# Minibinder design review: a Chromatiaceae polyketide cyclase / dehydrase

The target is a polyketide cyclase / dehydrase and lipid transport protein from Chromatiaceae, or possibly one domain of it.

Target sequence: MIKAQASTLIRRPPAPVFEFVADNFHRNYPRWSPEVKQFQVLSEGAIRTGWRARQVRVDVGRRTEATFRVSGYEPGRRLSFEGISRPFRVDYRFEPVHHHTRVTFTFELPRLELMWRPFERLIRATVQDSAERLVQNVKRLAEAELPAPDLRSPSGDALD

Starting binder sequence: KLTKEEKKEEIKDYLEEKVKSDKASDEQKKELKEIIKELEENGDIDKAAEKLFQILVPEINLF

Backbone model:
């Protein structure tokens, strides 16, 4: 199994960050992952467990096509995917830190072909570097586009 | 446990085998040959490995 995990602190409130990353995933994912060349929504309605999509990526000249579904959705807290055409899992977790948000990204590839065993450490390092770049891209976009928190108001005072 | 030189040699041998594969596109073969040249001339194993595995292991290109 190849597992990579990266975290970053995004200096924006959790609800807008979750909306930007998770609820609007279909619009924004290609912006933090510009290797995505096509993204096709295959389900009607809002993102929720069972929502499906298809992507085409081009990474260093290699074209990859994958269909996947939302395997977990916890409003304000988590969005996860699992592959349909290929076995993989992706997880985005969102934790409030004062008025900011820690985003943790996890990628899991449950099976690697035996021919890659001698290179497993190098492959894992490659995937880890990609995960680290991903969270920094999300941070950069969110901090550029989302309003800064209002430090005079506590988190959650907008709830009535 | 492999030394850096042994890892470099294994990666090079594997790259050369994949360049000869009928499964690789012409574009992929070009990229693989550039990685082999880069590895031979500069010895930057980490950079060569990154490009190699993004080309040869598409399962890691899912995010």
């Amino acid at each position: 199994m190849i597992k990579a995990q990266a975290s970053t602190l995004i200096r924006r409130p959790p609800a807008p960050v979750f909306e930007f990353v998770a609820d609007n995933f279909h619009r924004n994912y290609p912006r933090w992952s510009p290797e995505v060349k096509q993204f096709q929504v295959l389900s009607e309605g809002a993102i929720r467990t069972g929502w499906r999509a298809r992507q085409v990526r081009v990474d260093v000249g290699r074209r990859t096509e994958a269909t996947f579904r939302v395997s977990g959705y916890e409003p304000g807290r988590r969005l996860s995917f699992e592959g349909i055409s290929r076995p993989f899992r992706v997880d985005y977790r969102f934790e409030p830190v004062h008025h900011h948000t820690r985003v943790t990204f996890t990628f899991e590839l449950p099976r690697l072909e035996l021919m890659w065993r001698p290179f497993e450490r190098l492959i894992r390092a490659t995937v880890q570097d990609s995960a680290e770049r991903l969270v920094q891209n999300v941070k950069r976009l969110a901090e550029a586009e989302l309003p800064a928190p209002d430090l005079r108001s506590p988190s959650g005072d907008a709830l009535d | 446990k492999l030394t850096k030189e042994e890892k470099k040699e294994e990666i090079k041998d594997y790259l050369e085998e994949k360049v000869k594969s009928d499964k690789a596109s012409d574009e992929q073969k070009k990229e693989l040959k550039e990685i082999i040249k880069e590895l031979e001339e500069n010895g930057d194993i980490d950079k060569a490995a990154e490009k190699l595995f993004q080309i040869l292991v598409p399962e890691i290109n899912l995010f």

All structures here are computed, and each verdict on whether a mutation strengthens, weakens or maintains binding is a prediction rather than a measurement.

## The binder's C-terminal tail and helix 3

The first step, I60L in the binder's tail, gives a poorer predicted binder than the starting design, which serves as the baseline. Leucine keeps the size and hydrophobicity of isoleucine while moving its branch point. Neither design can be placed reliably on the target, so there are no contacts to explain the difference.

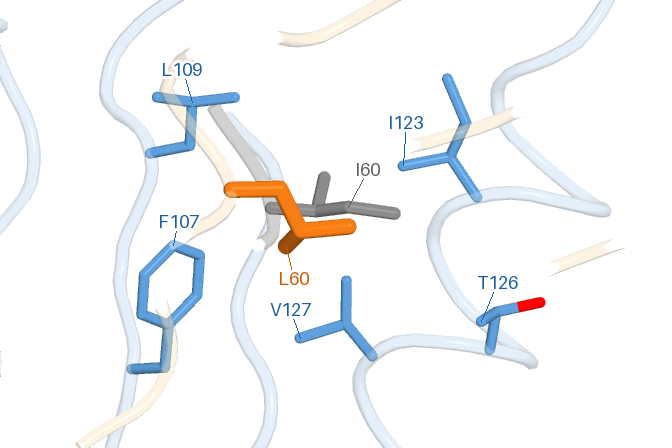
I60L near target F107, L109, I123, T126 and V127, with the old side chain in gray, the new one in orange and target residues in blue. Each close-up shows one of several predicted models, with close polar atoms joined by dashes; some don't hold up in repeat predictions, and the text doesn't count them.

With F63H at the binder's last residue, the modelled interface deteriorates. Histidine offers a smaller, more polar ring than phenylalanine. A need for hydrophobic surface is one possible reading, but the binding mode is uncertain with either residue.

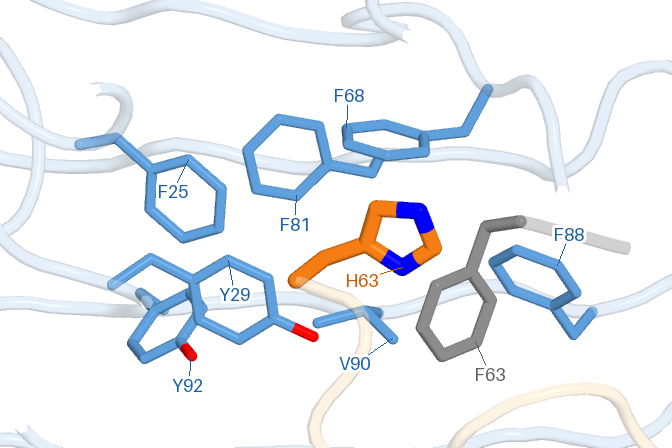
F63H, with the old binder overlaid on the new pose, among target residues including F25, Y29, F81 and Y92.

I60V also yields a poorer predicted binder. Valine keeps the branching of isoleucine and is one carbon shorter. Isoleucine thus fares better than both close relatives, although the models give no dependable geometry to show why.

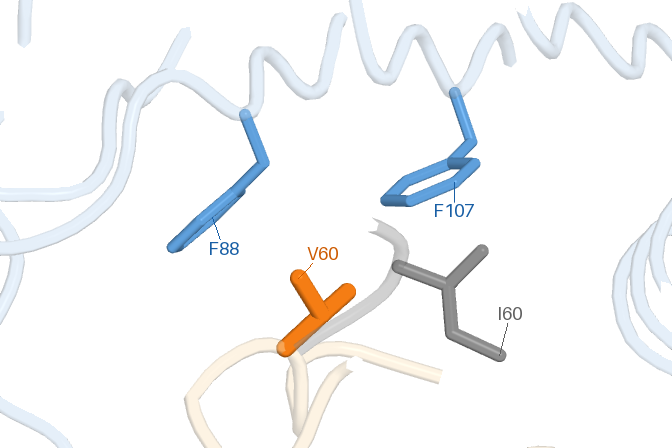
I60V beside target F88 and F107, with the old binder overlaid on the new pose.

L62N leaves predicted binding about where it was. It exchanges a hydrophobic tail residue for a polar amide of similar size, and the binder's position on the target remains unresolved.

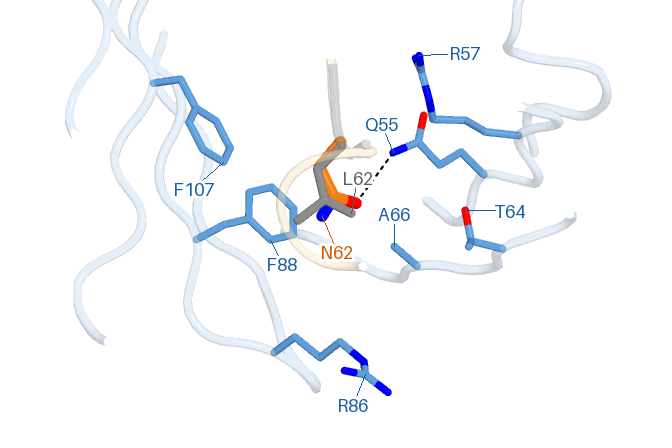
L62N with nearby target residues including Q55, R57, T64 and F107.

After I55E, in helix 3, the modelled interface deteriorates. A charge in place of a hydrophobic side chain could disturb the binder's own packing, but this is conjecture, as neither version docks convincingly.

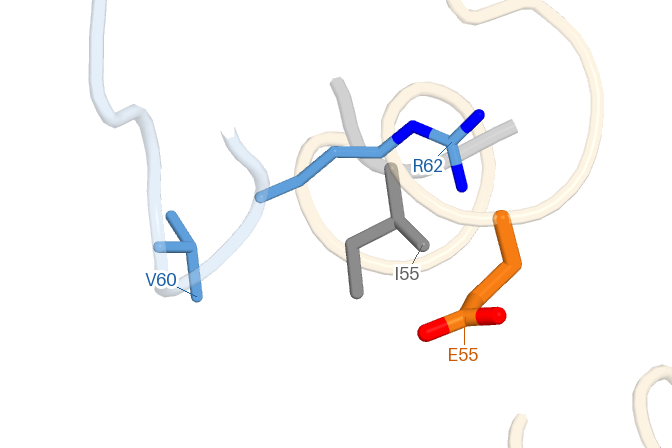
I55E beside target V60 and R62.

K51Y+E59A makes a poorer predicted binder. The pair removes a positive charge from helix 3 and a negative one from the tail. There is still no trustworthy complex, and the two effects cannot be separated. The starting design remains the baseline.

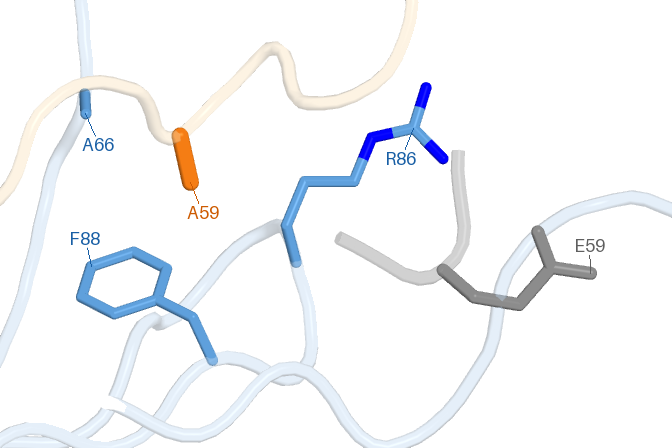
E59A near target A66, R86 and F88, with the old binder overlaid on the new pose.

V57Y, just past helix 3, gives a far better predicted binder. The design now takes up a well-defined position on the target. Binder Y57 lies against target L109, P110 and L112 and hydrogen bonds to the backbone of P110. Tyrosine suits such a site because its ring can cover nonpolar side chains while its hydroxyl can reach an exposed backbone group. Valine has neither the reach nor the polar tip, so the new residue probably acts as an anchor. V57Y is carried into the baseline.

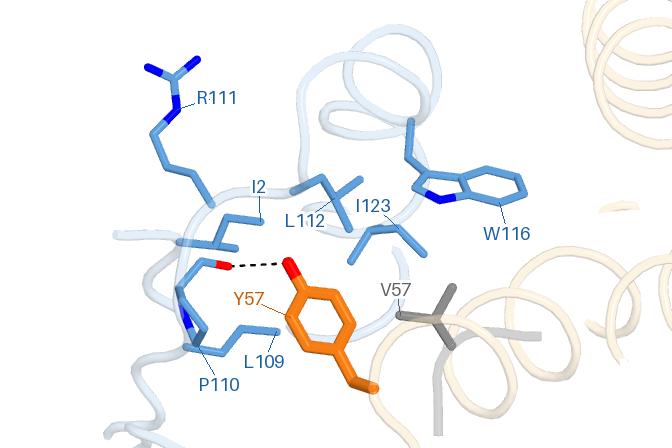
V57Y with target L109, P110, R111, L112, W116 and I123.

## Helix 2, the tail and their target partners

With E31Q+E59Q, the modelled interface holds roughly steady. In helix 2, binder E31 forms a salt bridge with target R62, whereas Q31 has no lasting partner. In the tail, E59 only grazes target E65, A66, S85, R86 and F88, while Q59 hydrogen bonds to the backbone of E65. Binder K47 also loses its contact with target V60. Either the gain offsets the losses or none of them matters much. The pair is not kept.

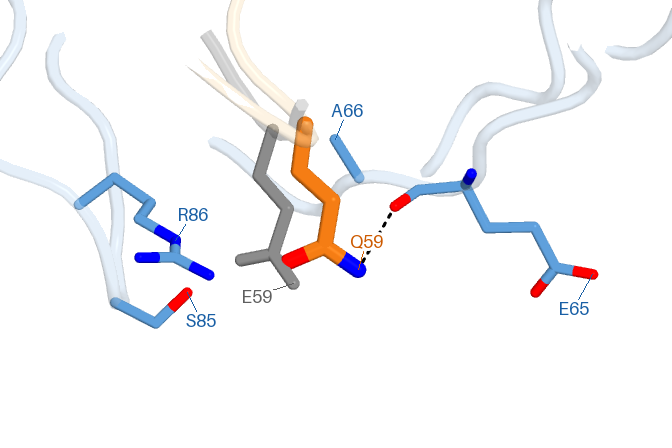
E59Q with target E65, A66, S85 and R86.

F63P results in a poorer predicted binder. Binder F63 nestles among target F105, F107, V127, S130, A131 and L134, and its backbone hydrogen bonds to target Y29, S33 and R57. Proline keeps most of the packing but no longer reaches L134, and it trades those hydrogen bonds for one to S130. New packing of binder E59 on target R86 does not make up the difference. Taken with F63H, this suggests that the position needs a large nonpolar side chain, and proline's constrained backbone may add to the cost.

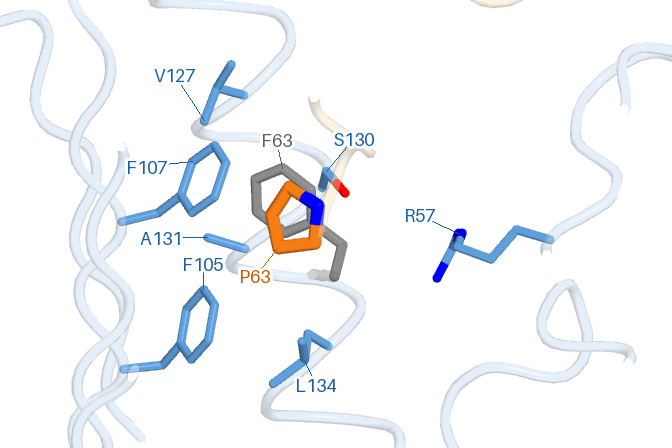
F63P among target R57, F105, F107, V127, S130, A131 and L134.

## Helices 1 and 2 and the loop between them

Under S21K+E31D, the modelled interface deteriorates sharply. Binder S21 brushes target M115, while K21 finds no steady contact. The shorter D31 keeps its charge but scarcely reaches target R62, and the salt bridge disappears. Elsewhere, binder K23 leaves target M115 and the backbone of binder F63 loses its bond to target S33. The previous loss of this salt bridge, with E31Q+E59Q, was tolerated, so it is unlikely to explain so large a drop. A disturbed loop around position 21 is plausible, but neither mutation is tested alone.

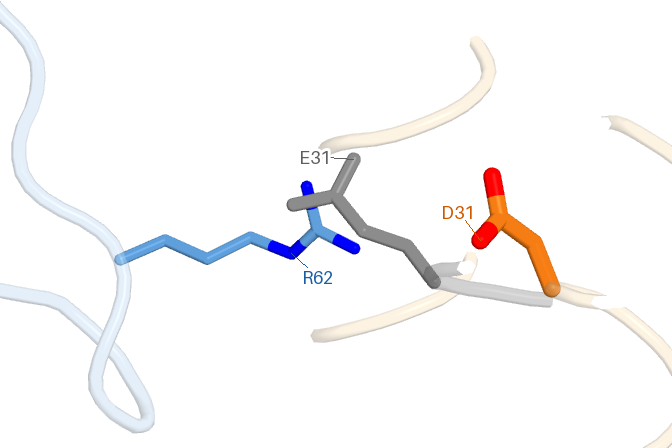
E31D beside target R62.

A24V, in that same loop, produces a better predicted binder. Alanine makes only glancing contact with target M115, whereas valine rests on target W116. Its added methyl groups probably cover more of the exposed tryptophan ring. Binder Y57 also gains a hydrogen bond to the backbone of target L112, while binder K47 loses touch with target V60. A24V joins V57Y in the baseline.

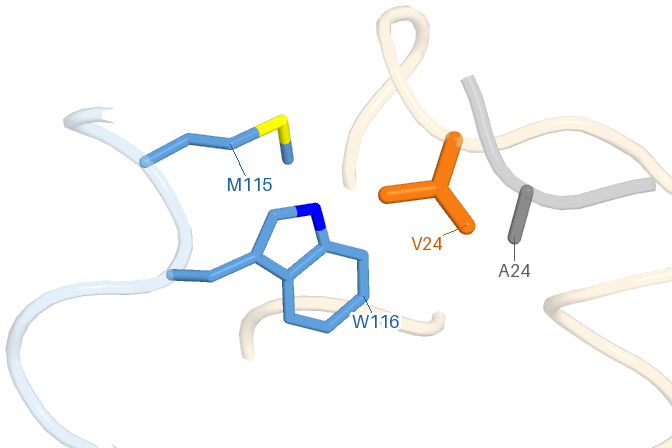
A24V with target M115 and W116.

With Y14K+E31R, the modelled interface improves. In helix 1, binder Y14 lies on target P118 and F119. K14 preserves that packing and adds a hydrogen bond to the backbone of P118, which fits lysine's combination of a nonpolar stem and a charged tip. R31 packs against target R62, replacing the salt bridge with a close approach of like charges. Arginines can stack despite their repulsion, but R31 may be merely tolerated.

Contacts also shift farther away. Binder Q54 gains a hydrogen bond to the backbone of target D59, binder N61 gains one to target T64, and binder L56 now packs on target I123. The bonds from binder Y57 to target L112 and from binder F63 to target S33 are lost, as is the packing of binder L62 on target F81. Neither mutation can be credited individually, and both enter the baseline.

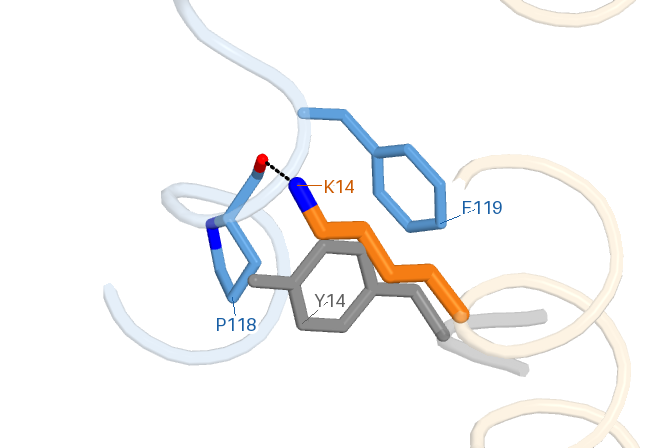
Y14K with target P118 and F119.

## The target-facing side of helix 3 and its flanking loops

E50Q+L56P gives a far poorer predicted binder. In the baseline, binder E50 touches target V60 and forms a salt bridge with target R133, while binder L56 sits against target L112, W116 and I123. The variant no longer has a reliable placement on the target. Proline is the likelier cause, since it removes the leucine side chain from a hydrophobic patch and cannot donate a helical backbone hydrogen bond. That remains an inference, because the two mutations arrive together.

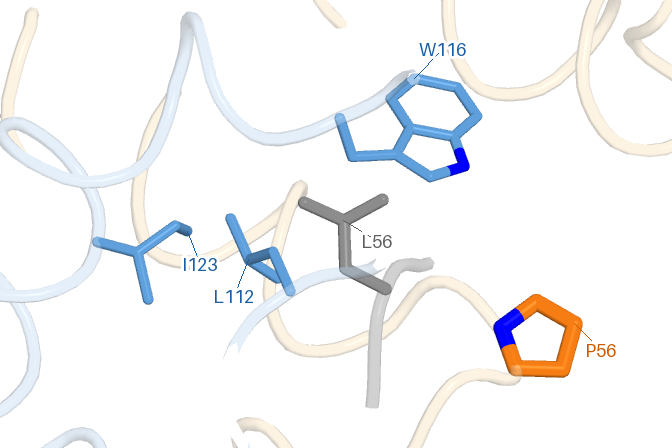
L56P near target L112, W116 and I123, with the two designs superimposed.

L62V is about as good a predicted binder as the baseline. Binder L62 only skims target S33, R57 and F107, whereas V62 packs against target F105, F107, V127 and S130. Binder I60 gains contact with target F107. Binder F63 moves off target F105, packs on F81 and forms a backbone hydrogen bond to Y92. The tail appears to redistribute its residues over the same hydrophobic region without net benefit, and L62 stays.

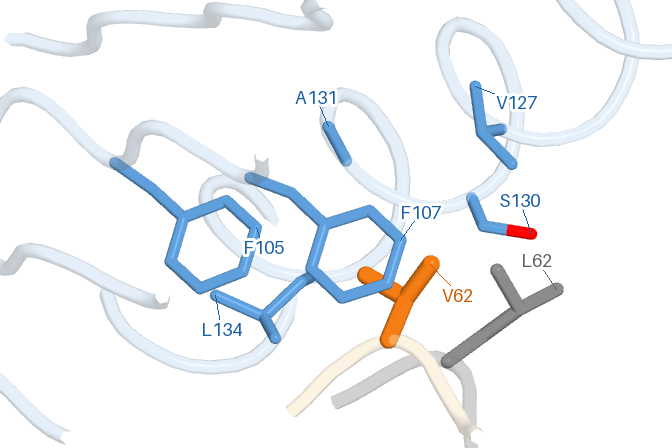
L62V among target F105, F107, V127, S130, A131 and L134.

For E50R, the modelled interface is essentially unchanged in quality. Arginine keeps the packing on target V60 and swaps the salt bridge with target R133 for one with target D59, although it now sits near the like charge of R133. With both an acid and a base within reach, this position can apparently use either charge. The baseline retains E50.

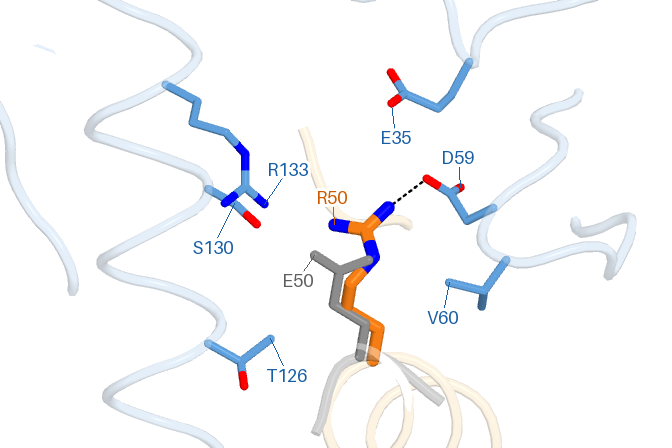
E50R with target residues including D59, V60 and R133.

E50P is a poorer predicted binder. Proline still touches target V60 but forms no salt bridge, and binder L52 loses its packing on target I123. Since E50R shows that the pairing with target R133 is replaceable, the cost probably comes from having no charged partner at all, from distorting helix 3, or from both.

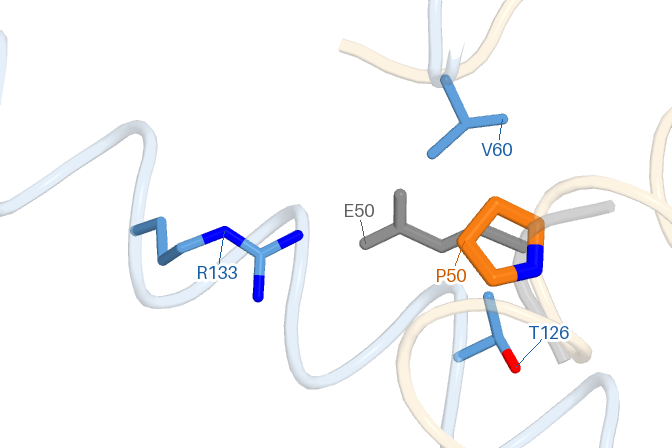
E50P with target V60, T126 and R133.

K23R makes no appreciable difference to predicted binding. Both side chains lie against target M115, probably through their similar nonpolar stems, and the arginine head adds no new contact. K23 is retained.

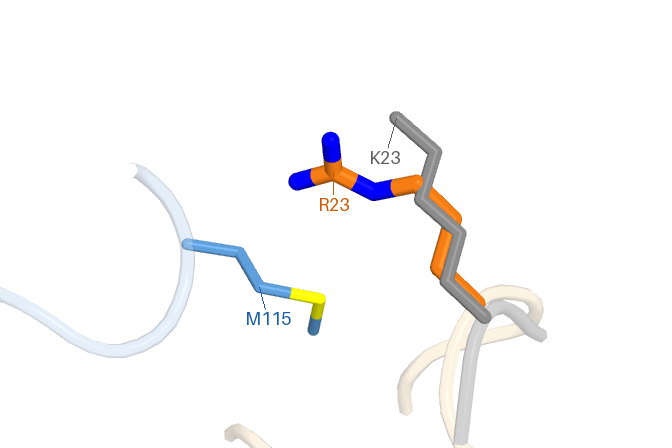
K23R beside target M115.

With N61S, the modelled interface neither improves nor deteriorates noticeably. Binder N61 hydrogen bonds to target Q55 and T64 and packs on target R57. Serine keeps the packing and hydrogen bonds to R57 instead. This polar stretch of strands seems to accept more than one small hydrogen-bonding residue, and the baseline keeps N61.

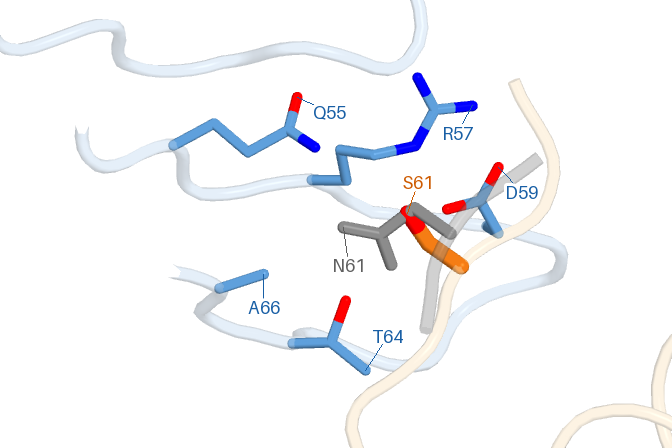
N61S with target Q55, R57, D59, T64 and A66.

## The complex as a whole

The best design is Y14K+A24V+E31R+V57Y. It is a far better predicted binder than the starting design, and its interface is modelled with confidence.

Final binder sequence: KLTKEEKKEEIKDKLEEKVKSDKVSDEQKKRLKEIIKELEENGDIDKAAEKLFQILYPEINLF

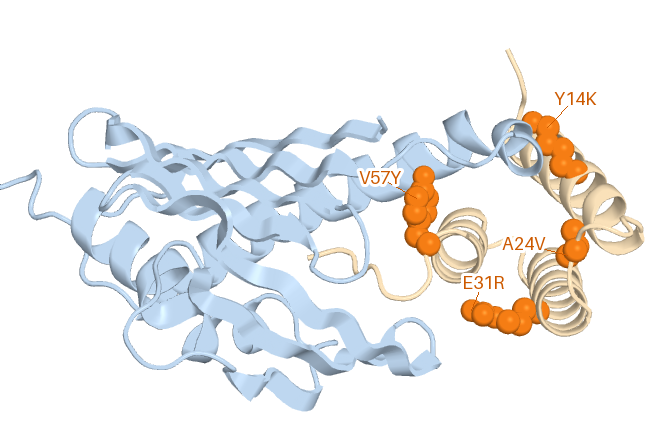
The final complex, with the target in pale blue, the binder in pale orange and the side chains that differ from the start as orange spheres.

## What this target wants from a binder

The predictions favor an anchor at binder position 57 that combines an aromatic ring with a hydrogen-bonding tip. Tyrosine there, against target L109, P110 and L112, gives the clearest gain from a single mutation.

They also favor nonpolar coverage of the adjoining target surface from W116 to V127. Binder L52, F53 and L56 supply it from helix 3, supported by I11, L15 and L32, although of these only L56 is mutated, and never alone. A small branched hydrophobic residue at position 24 suits target W116. Lysines at binder positions 14 and 18 lay their stems on target F119 and bond to the nearby backbone, though the benefit of K14 cannot be separated from that of R31.

In the tail, the models prefer phenylalanine at position 63, against target F105, F107 and L134. Isoleucine at position 60, against target R86, F88 and L109, is also worth keeping, though its alternatives are tried only before a reliable pose emerges.

There is more freedom elsewhere. Binder position 50 accepts glutamate or arginine, 23 accepts lysine or arginine, 61 accepts asparagine or serine, and 62 accepts leucine or valine. A salt bridge to target R62 appears dispensable.

The predictions argue against proline in helix 3 or at position 63, against histidine at 63, and against the S21K+E31D pair. More tentatively, they disfavor glutamate at 55 and the K51Y+E59A pair.